The antibody covers a surface built largely from strands of the YcgL domain-containing protein EDC23_2505 of Thiohalophilus, where a patch of aromatic and aliphatic side chains is bordered by charged ones. All structures and outcomes here come from computational prediction, not measurement, and real binding may differ.

Target sequence: MNAVSCYVYRSRRKPGTYVYLPVENDWSDVPEHIQQILGETEQFLELALTPERQLALCTGADVIAAIQEQGFYLQMPPGDKSVTSL

Starting antibody Fv: VH: QVQLQQSGPRLVRPSQTLSLTCAISGDSITADLVSWSWIRQSPSRGLEWLGRTYYVLEWKNDYAVSVKSRITVNPDTSRNQFTLQLNSVTPEDTALYYCARLIADIDVPGRWDFDYWGQGTLVTVSS VL: QSALTQPASVSGSPGQSITISCTGTSSDVGRFDSFNWYQQHPDKAPKVLLYENSERASGVSSRFSGSKSGNTASLTISGLQAEDQADYHCSSYEDAKNTVFGGGTKLTVL

Here is the predicted structure of the unmutated complex.
Amino acid sequence: MNAVSCYVYRSRRKPGTYVYLPVENDWSDVPEHIQQILGETEQFLELALTPERQLALCTGADVIAAIQEQGFYLQMPPGDKSVTSL
Amino acid sequence: QVQLQQSGPRLVRPSQTLSLTCAISGDSITADLVSWSWIRQSPSRGLEWLGRTYYVLEWKNDYAVSVKSRITVNPDTSRNQFTLQLNSVTPEDTALYYCARLIADIDVPGRWDFDYWGQGTLVTVSS
Amino acid sequence: QSALTQPASVSGSPGQSITISCTGTSSDVGRFDSFNWYQQHPDKAPKVLLYENSERASGVSSRFSGSKSGNTASLTISGLQAEDQADYHCSSYEDAKNTVFGGGTKLTVL
């Protein structure tokens, strides 16, 4: 199973909120209303993902599936109900 | 336990290349969510981050703007170590040089700090 | 000059509390939201005390606490002890590609 790069961005406005993108700094698939909620972001790190990869709040499979379905993955802090229309 | 052991010459002449090595034990240089950095310290500038190397599917580097034209940080996977090369040095490059591990974590709250440091090498640039 | 400003020195007596400040300049370069603090004893490498403004690193005494208000971070040391005499450095980062350190603060315990 080959690993896939993704680029993780951290929201300045919403601490603990991260967006995973398949292409560096390419926000074209992220809905505008989500971008407005996130506000300014900064690149936090780059990851190599396999479906088996364990992350703090999800798995690599979760991220890969979201990227395939919608072009990004949004990670909210535990207990934070997303305001997204997704 | 992670340990970083530095080595390299302590005296370098102006216009030459400063070269230092950092050997890693207790962790792999290709470890996930970490990167390997060089930081220097002088009375006039305090602590100054210089650059890093890290592995995500391939080796990558980031360098501070102030030294970007002169610096190279190279990994050596077979020896589990990384090096600093700083070209065309001047007396302004005289400093105590540290290697350090940067750890990042995607959590609430996140983490992005230097948690293990080498012992330091005082490098003097003088004729 | 560093984009993070710390006082050059502070002092206190055993048992007192002291606070060290670290203030970022508000410019497009060096927008600072997340601050770390490092302790450095003479002839030793720095050791991380706090990350993400207020999180204590493993093994760090609860006498060390941190906070942030706007672009100013604060390190508070309560119940000062002689072994707290050291240099203290703040740092912050913008993107994973750049780290900035403050100029450092020498703490003297009298």
């Amino acid at each position: 199973m080959n690993a896939v790069s993704c680029y993780v961005y951290r929201s300045r406005r919403k601490p603990g909120t991260y967006v995973y993108l398949p292409v560096e700094n390419d926000w074209s698939d992220v809905p505008e209303h989500i971008q407005q909620i996130l506000g300014e972001t900064e690149q936090f790190l780059e990851l190599a993902l396999t479906p088996e990869r364990q992350l703090a709040l999800c798995t690599g499979a979760d991220v890969i599936a979201a990227i395939q379905e919608q072009g990004f993955y949004l990670q909210m802090p535990p207990g934070d109900k997303s305001v997204t229309s997704l | 336990q992670v340990q970083l052991q530095q080595s390299g010459p302590r005296l370098v002449r102006p216009s030459q290349t400063l070269s230092l090595t950092c050997a890693i034990s207790g962790d792999s240089i290709t470890a996930d969510l970490v990167s390997w950095s060089w930081i220097r310290q002088s009375p006039s500038r305090g602590l100054e981050w210089l650059g890093r190397t890290y592995y995500v599917l391939e080796w990558k580097n980031d360098y501070a703007v102030s030294v970007k034209s002169r610096i190279t940080v190279n990994p050596d996977t077979s020896r589990n170590q990384f090096t600093l090369q700083l070209n065309s040095v001047t007396p302004e490059d005289t400093a105590l040089y540290y290697c350090a591990r940067l750890i990042a974590d995607i959590d609430v709250p996140g983490r992005w700090d230097f948690d293990y440091w080498g012992q330091g090498t005082l490098v003097t640039v003088s004729s | 000059q560093s984009a993070l400003t710390q006082p050059a020195s502070v002092s206190g007596s055993p048992g007192q509390s002291i606070t060290i400040s670290c203030t970022g300049t508000s410019s497009d370069v060096g927008r600072f939201d997340s601050f770390n603090w490092y302790q450095q004893h003479p002839d030793k490498a720095p050791k991380v005390l706090l990350y993400e403004n207020s999180e204590r690193a493993s093994g760090v005494s609860s006498r060390f606490s941190g906070s942030k208000s706007g672009n100013t971070a604060s390190l508070t040391i309560s119940g000062l002890q002689a072994e707290d005499q050291a240099d203290y450095h703040c740092s912050s980062y913008e993107d994973a590609k750049n780290t900035v350190f403050g100029g450092g603060t020498k703490l003297t315990v009298l």

Residues are numbered sequentially along each chain, not by an antibody scheme. Each variant is made from, and compared with, the parent, meaning the best design so far.

Lysine in place of heavy-chain Leu57, with aspartate in place of light-chain Arg31, would seem to leave predicted affinity lower. Leu57, in CDR-H2, rests against target Ser5 and Ala48; lysine keeps Ala48 but turns to the backbone of target Ala3. In CDR-L1, aspartate gives up a salt bridge to target Glu40 and makes a backbone hydrogen bond to target Arg12. Either loss could matter.

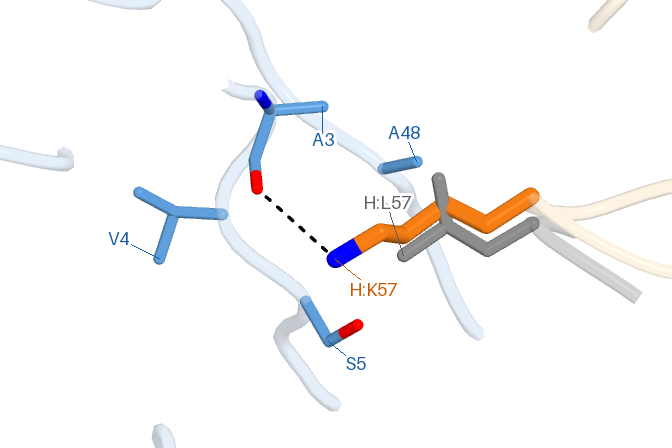
Lysine (new, orange) in place of heavy-chain Leu57 (old, gray), with target Ala3, Ser5 and Ala48 (blue). Dashes in these pictures mark polar contacts in a single prediction; some don't hold up in repeat predictions, and the text doesn't count them.

Given glutamate in place of heavy-chain Leu57 and arginine in place of light-chain Glu94, the antibody is predicted to bind less readily. The glutamate swaps packing against target Ser5 for a hydrogen bond, which may not repay the cost of shedding water. Light-chain position 94 only grazes target Glu42 either way.

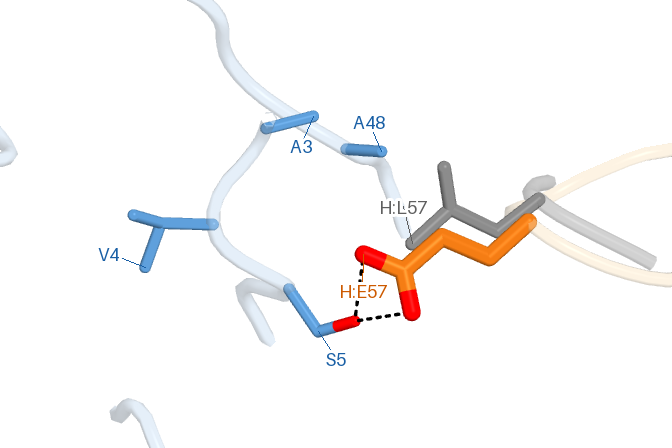
Glutamate in place of heavy-chain Leu57, with target Ser5 and Ala48.

The variant with isoleucine in place of heavy-chain Leu57 and glycine in place of heavy-chain Ala104 is a far weaker predicted binder than the parent. Ala104, in CDR-H3, only brushes target Leu45. Glycine might loosen that loop, but the variant cannot be placed reliably, so contacts offer no explanation.

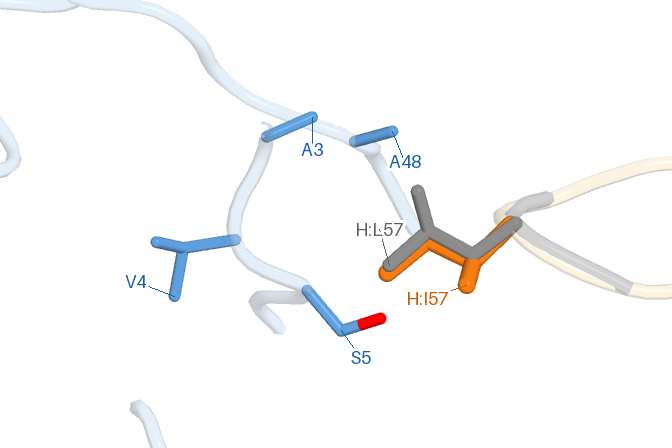
Isoleucine in place of heavy-chain Leu57, overlaid on the parent's pose, with target Ser5 and Ala48.

Tyrosine in place of heavy-chain Ile106 and tryptophan in place of heavy-chain Asp107 appear to leave computed affinity far lower. Ile106 nestles among target Val8, Tyr18, Tyr20, Phe44, Leu45 and Leu47, while the backbone of Asp107 hydrogen-bonds to target Tyr18. No dependable pose emerges; two large rings may overfill this hydrophobic site.

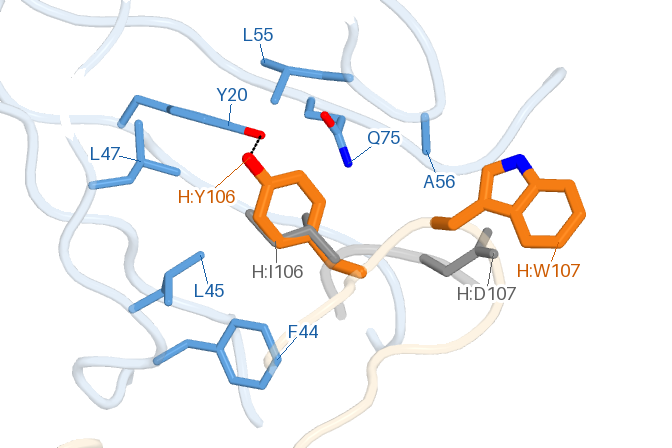
Tyrosine and tryptophan in place of heavy-chain Ile106 and Asp107, with target Tyr20, Phe44 and Ala56.

With glutamine in place of heavy-chain Leu33 and serine in place of light-chain Asp33, the antibody is expected to bind more readily. Glutamine, in CDR-H1, preserves the packing against target Leu45 and Leu47 and adds a hydrogen bond to target Arg53, plausibly suiting the patch's polar rim. Serine forfeits a salt bridge to target Arg12, which gains a bond to the backbone of light-chain Glu94. Both changes carry forward.

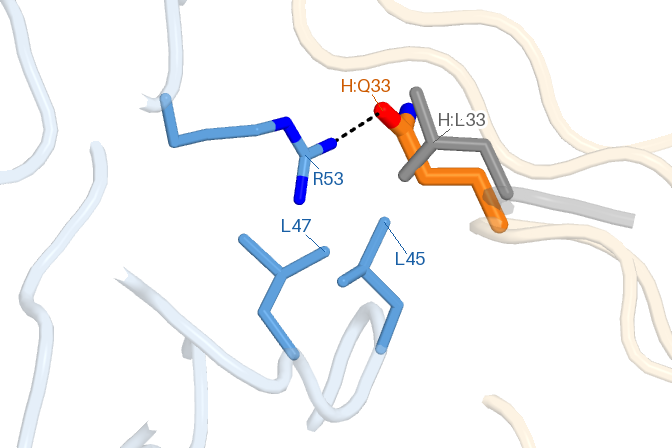
Glutamine in place of heavy-chain Leu33, with target Leu45, Leu47 and Arg53.

The variant with aspartate in place of heavy-chain Leu57 and valine in place of heavy-chain Arg111 is modelled as a far weaker binder. Its pose is uncertain. Arg111 hardly meets target Phe44, whereas Leu57 lies against target Val4, Ser5 and Ala48, where a short, charged side chain may fit poorly.

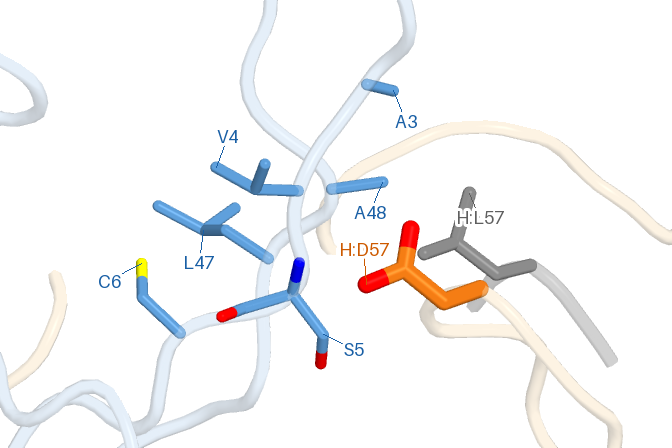
Aspartate in place of heavy-chain Leu57, overlaid on the parent's pose, with target Val4, Ser5 and Ala48.

Serines in place of heavy-chain Trp112 and light-chain Tyr93 would seem to leave predicted affinity higher. Heavy-chain Ser112 still touches target Phe44 but loses the hydrogen bond to its backbone, and light-chain Ser93 loses bonds to target Arg10 and Glu42. These losses do not explain the gain. This variant becomes the parent.

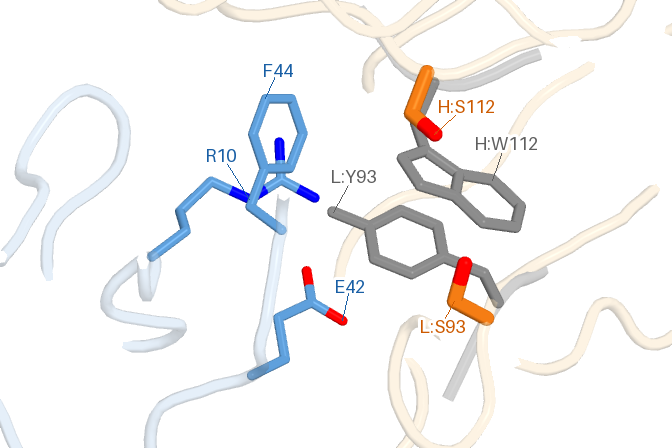
Serines in place of heavy-chain Trp112 and light-chain Tyr93, with target Arg10, Glu42 and Phe44.

Carrying serine in place of heavy-chain Asp107 and lysine in place of light-chain Arg31, the antibody is predicted to bind about as before. These positions hold target Tyr18 and Arg12, respectively, through backbone hydrogen bonds, which survive the exchange of side chains. The parent stays.

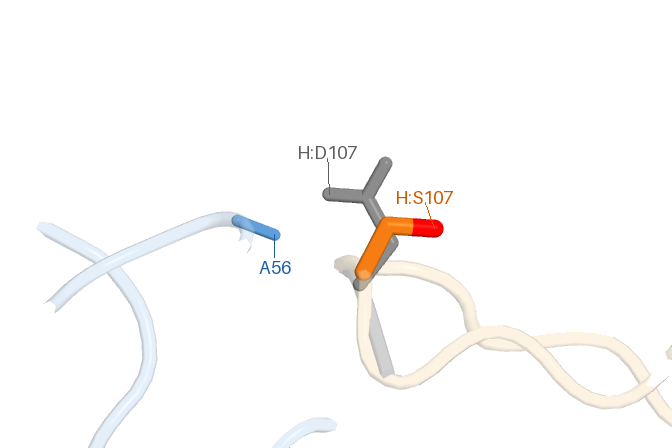
Serine in place of heavy-chain Asp107, with target Ala56.

The variant with arginine in place of heavy-chain Ser112 and serine in place of light-chain Ala96 is a stronger predicted binder. Arginine keeps the contact with target Phe44, forms a salt bridge with target Glu42 and hydrogen-bonds to the backbone of target Gln43 and Phe44, despite the like charge of target Arg10 nearby. In CDR-L3, serine adds hydrogen bonds to target Gln43, which alanine merely touched, and meets Phe44. The backbone of heavy-chain Gly110 also bonds to target Tyr18. Both changes are kept.

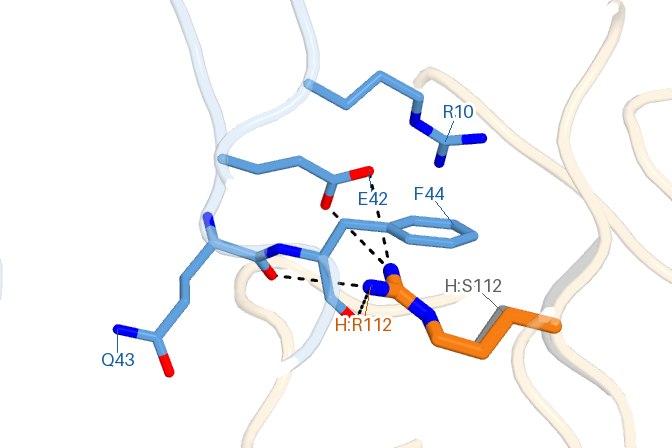
Arginine in place of heavy-chain Ser112, with target Arg10, Glu42, Gln43 and Phe44.

Serines in place of heavy-chain Tyr54 and Arg112 appear to leave computed affinity lower. Tyr54 lies against target Glu46 and hydrogen-bonds to it, and serine seems too short to do either. Of the arginine's network, only packing against target Phe44 remains, and heavy-chain Ala104 slips off target Leu45.

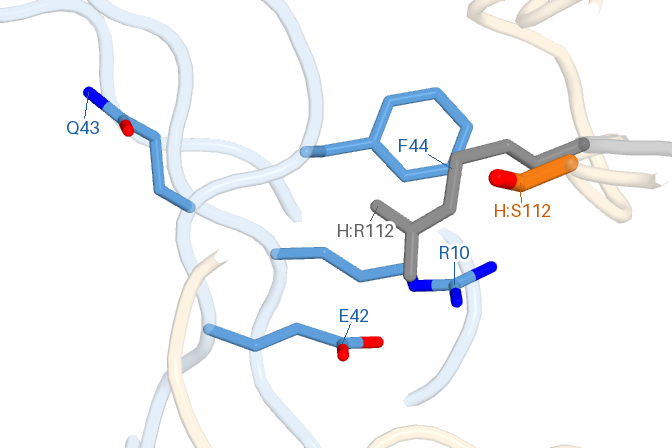
Serine in place of heavy-chain Arg112, with target Arg10, Glu42, Gln43 and Phe44.

Given lysine in place of heavy-chain Tyr54 and tryptophan in place of heavy-chain Gly110, the antibody is expected to bind far less readily. Lysine replaces the hydrogen bond to target Glu46 with a salt bridge. Tryptophan leans on target Arg10 and loses glycine's backbone bond to target Tyr18, perhaps because its bulk distorts CDR-H3.

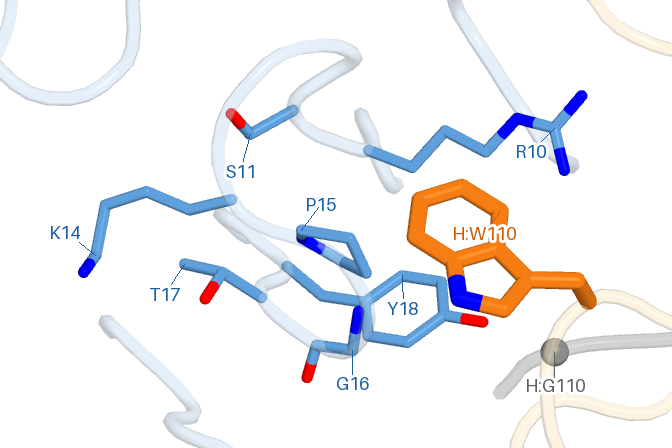
Tryptophan in place of heavy-chain Gly110, with target Arg10, Gly16 and Tyr18.

The variant with methionine in place of heavy-chain Leu57 and isoleucine in place of heavy-chain Asp105 is a much weaker predicted binder. In the parent, Leu57 covers target Ser5 and Ala48, and Asp105 only skims target Tyr18 and Phe44. Without a trustworthy pose for the variant, the cause remains open.

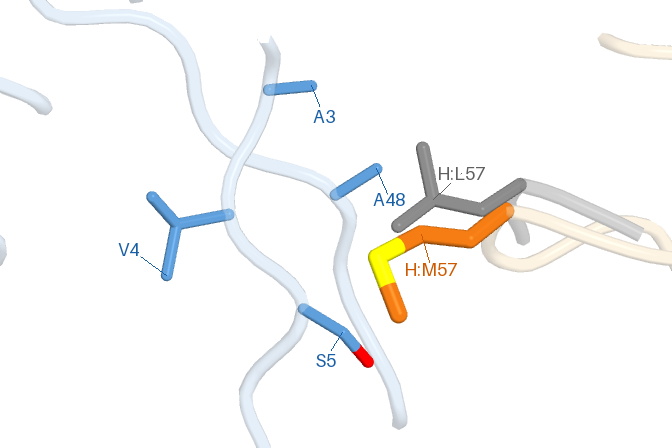
Methionine in place of heavy-chain Leu57, overlaid on the parent's pose, with target Ser5 and Ala48.

Phenylalanine in place of heavy-chain Ile106 and glutamine in place of light-chain Arg31 would seem to leave modelled affinity lower. The ring reaches target Leu47 and Leu55, with a backbone bond to target Gln75, but loses target Val8. Heavy-chain Gly110 also lets go of target Tyr18, suggesting that the loop sits differently. Glutamine retains the backbone bond to target Arg12.

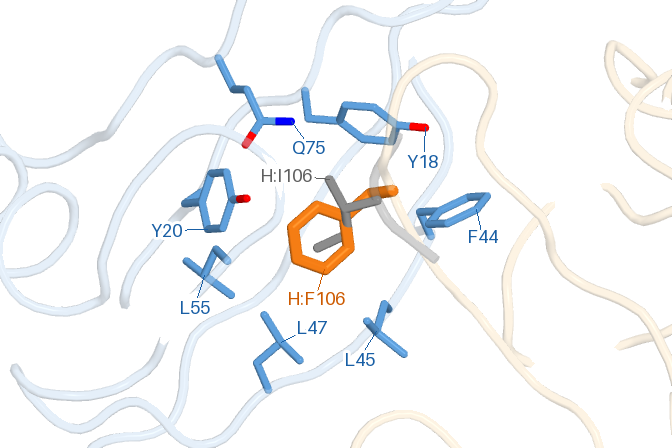
Phenylalanine in place of heavy-chain Ile106, with target Tyr18, Leu47, Leu55 and Gln75.

With glutamine in place of light-chain Ser34 and aspartate in place of light-chain Glu94, the antibody is predicted to bind much as before. Glutamine settles against target Arg10 and Pro15, where serine scarcely reached, and aspartate keeps the backbone bond to target Arg12. Losses elsewhere, including the salt bridge from heavy-chain Arg112 to target Glu42, may offset the added packing. Neither change is kept.

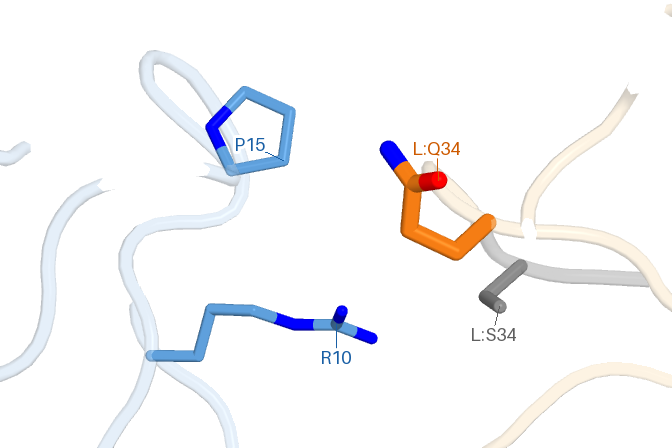
Glutamine in place of light-chain Ser34, with target Arg10 and Pro15.

The variant with tyrosine in place of heavy-chain Asp113 and alanine in place of light-chain Ser96 is about level with the parent in predicted binding. Heavy-chain position 113 makes no lasting target contact. Alanine loses serine's side-chain contacts but retains the backbone pairing with target Gln43, hinting that heavy-chain Arg112 mattered more when it arrived alongside that serine. The parent stays.

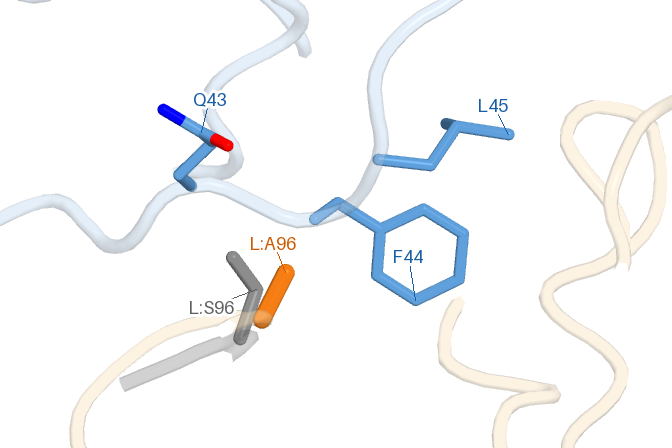
Alanine in place of light-chain Ser96, with target Gln43, Phe44 and Leu45.

Leucine in place of heavy-chain Ala104 and tyrosine in place of heavy-chain Gly110 appear to leave computed affinity far lower. Leucine touches target Phe44 and Leu45, as alanine did. Tyrosine bonds to target Arg10 and Glu42, but the backbone bond to target Tyr18 disappears and heavy-chain Tyr54 leaves target Glu46. Added bulk may shift the interface.

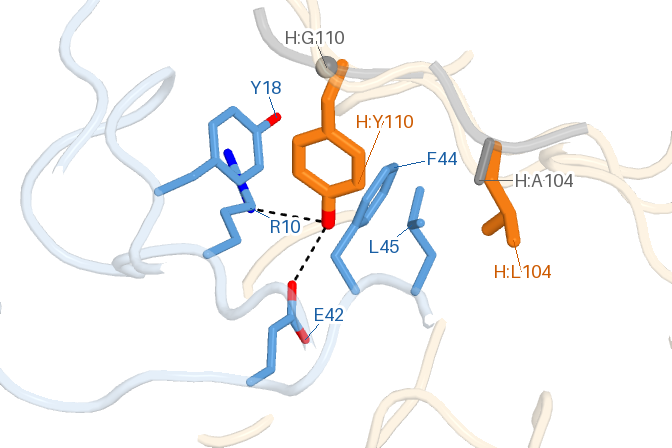
Leucine and tyrosine in place of heavy-chain Ala104 and Gly110, with target Arg10, Glu42, Phe44 and Leu45.

Carrying valine in place of heavy-chain Ile106 and phenylalanine in place of heavy-chain Arg111, the antibody is expected to bind less readily. Valine keeps only target Val8, losing target Tyr18, Tyr20, Phe44 and Leu45, so it probably underfills the site. Heavy-chain position 111 remains at the fringe of target Phe44.

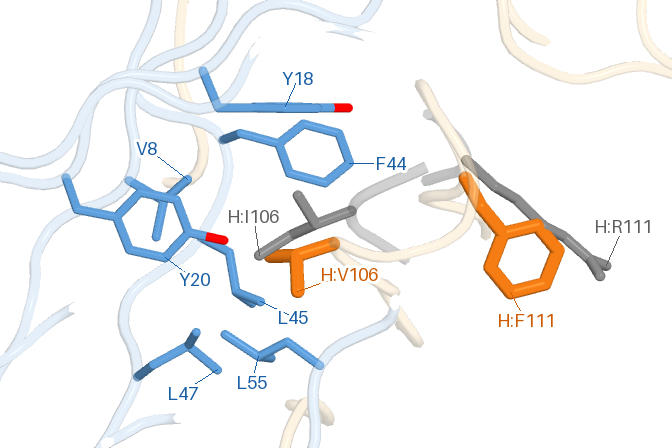
Valine and phenylalanine in place of heavy-chain Ile106 and Arg111, with target Val8, Tyr18, Tyr20 and Phe44.

The variant with tyrosine in place of heavy-chain Asp32 and aspartate in place of light-chain Gly30 is a stronger predicted binder. Tyrosine trades a salt bridge with target Arg53 for packing against target Leu47, Ala48 and Arg53, plus a hydrogen bond to the Ala48 backbone. A ring with a polar tip plausibly suits this mixed surface. Heavy-chain Ile106 regains target Leu47, though heavy-chain Gly110 loses target Tyr18. Light-chain position 30 only grazes target Arg12 either way. Both changes are kept.

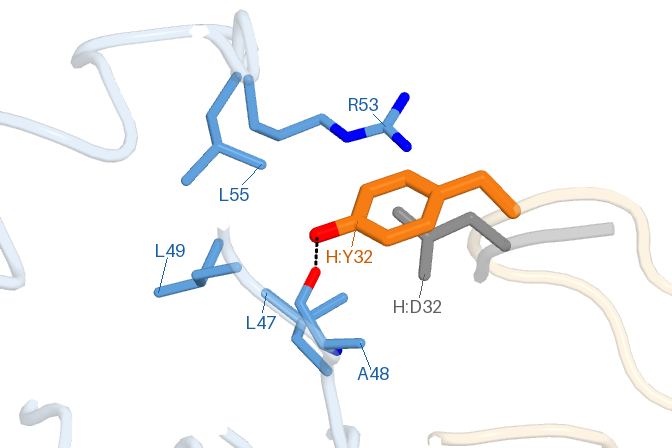
Tyrosine in place of heavy-chain Asp32, with target Leu47, Ala48 and Arg53.

This last variant is the best overall, with a confidently modelled interface and far better predicted binding than the start. It carries heavy-chain Tyr32, Gln33 and Arg112, and light-chain Asp30, Ser33, Ser93 and Ser96.

Final sequence: VH: QVQLQQSGPRLVRPSQTLSLTCAISGDSITAYQVSWSWIRQSPSRGLEWLGRTYYVLEWKNDYAVSVKSRITVNPDTSRNQFTLQLNSVTPEDTALYYCARLIADIDVPGRRDFDYWGQGTLVTVSS VL: QSALTQPASVSGSPGQSITISCTGTSSDVDRFSSFNWYQQHPDKAPKVLLYENSERASGVSSRFSGSKSGNTASLTISGLQAEDQADYHCSSSEDSKNTVFGGGTKLTVL

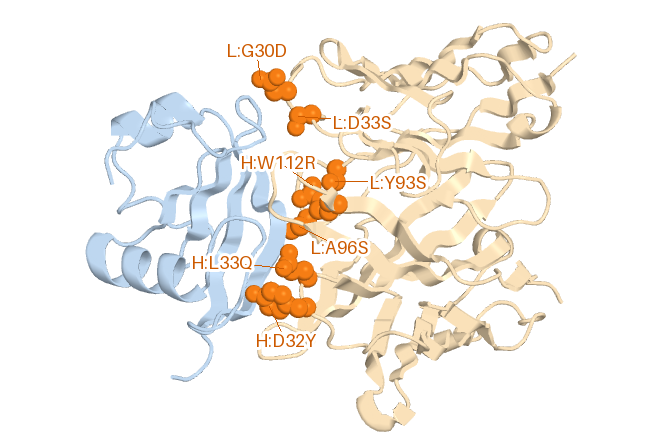
The final complex, with the target pale blue, the antibody pale orange and side chains that differ from the start as orange spheres.

The predictions favor an interface centered on heavy-chain Ile106, which appears to fit the target's hydrophobic patch better than valine or an aromatic ring. Around it, they favor heavy-chain side chains that both pack and hydrogen-bond: Tyr32 and Gln33 near target Leu47 and Arg53, Tyr54 at target Glu46, and Arg112 along target Glu42 to Phe44. The light chain contributes backbone bonds to target Arg12 and Gln43, which tolerate some side-chain variation, and a salt bridge from its Glu52 to target Arg10. Because changes came in pairs, individual preferences are inferences, but the predictions argue against replacing heavy-chain Leu57 or putting a large ring in place of heavy-chain Gly110.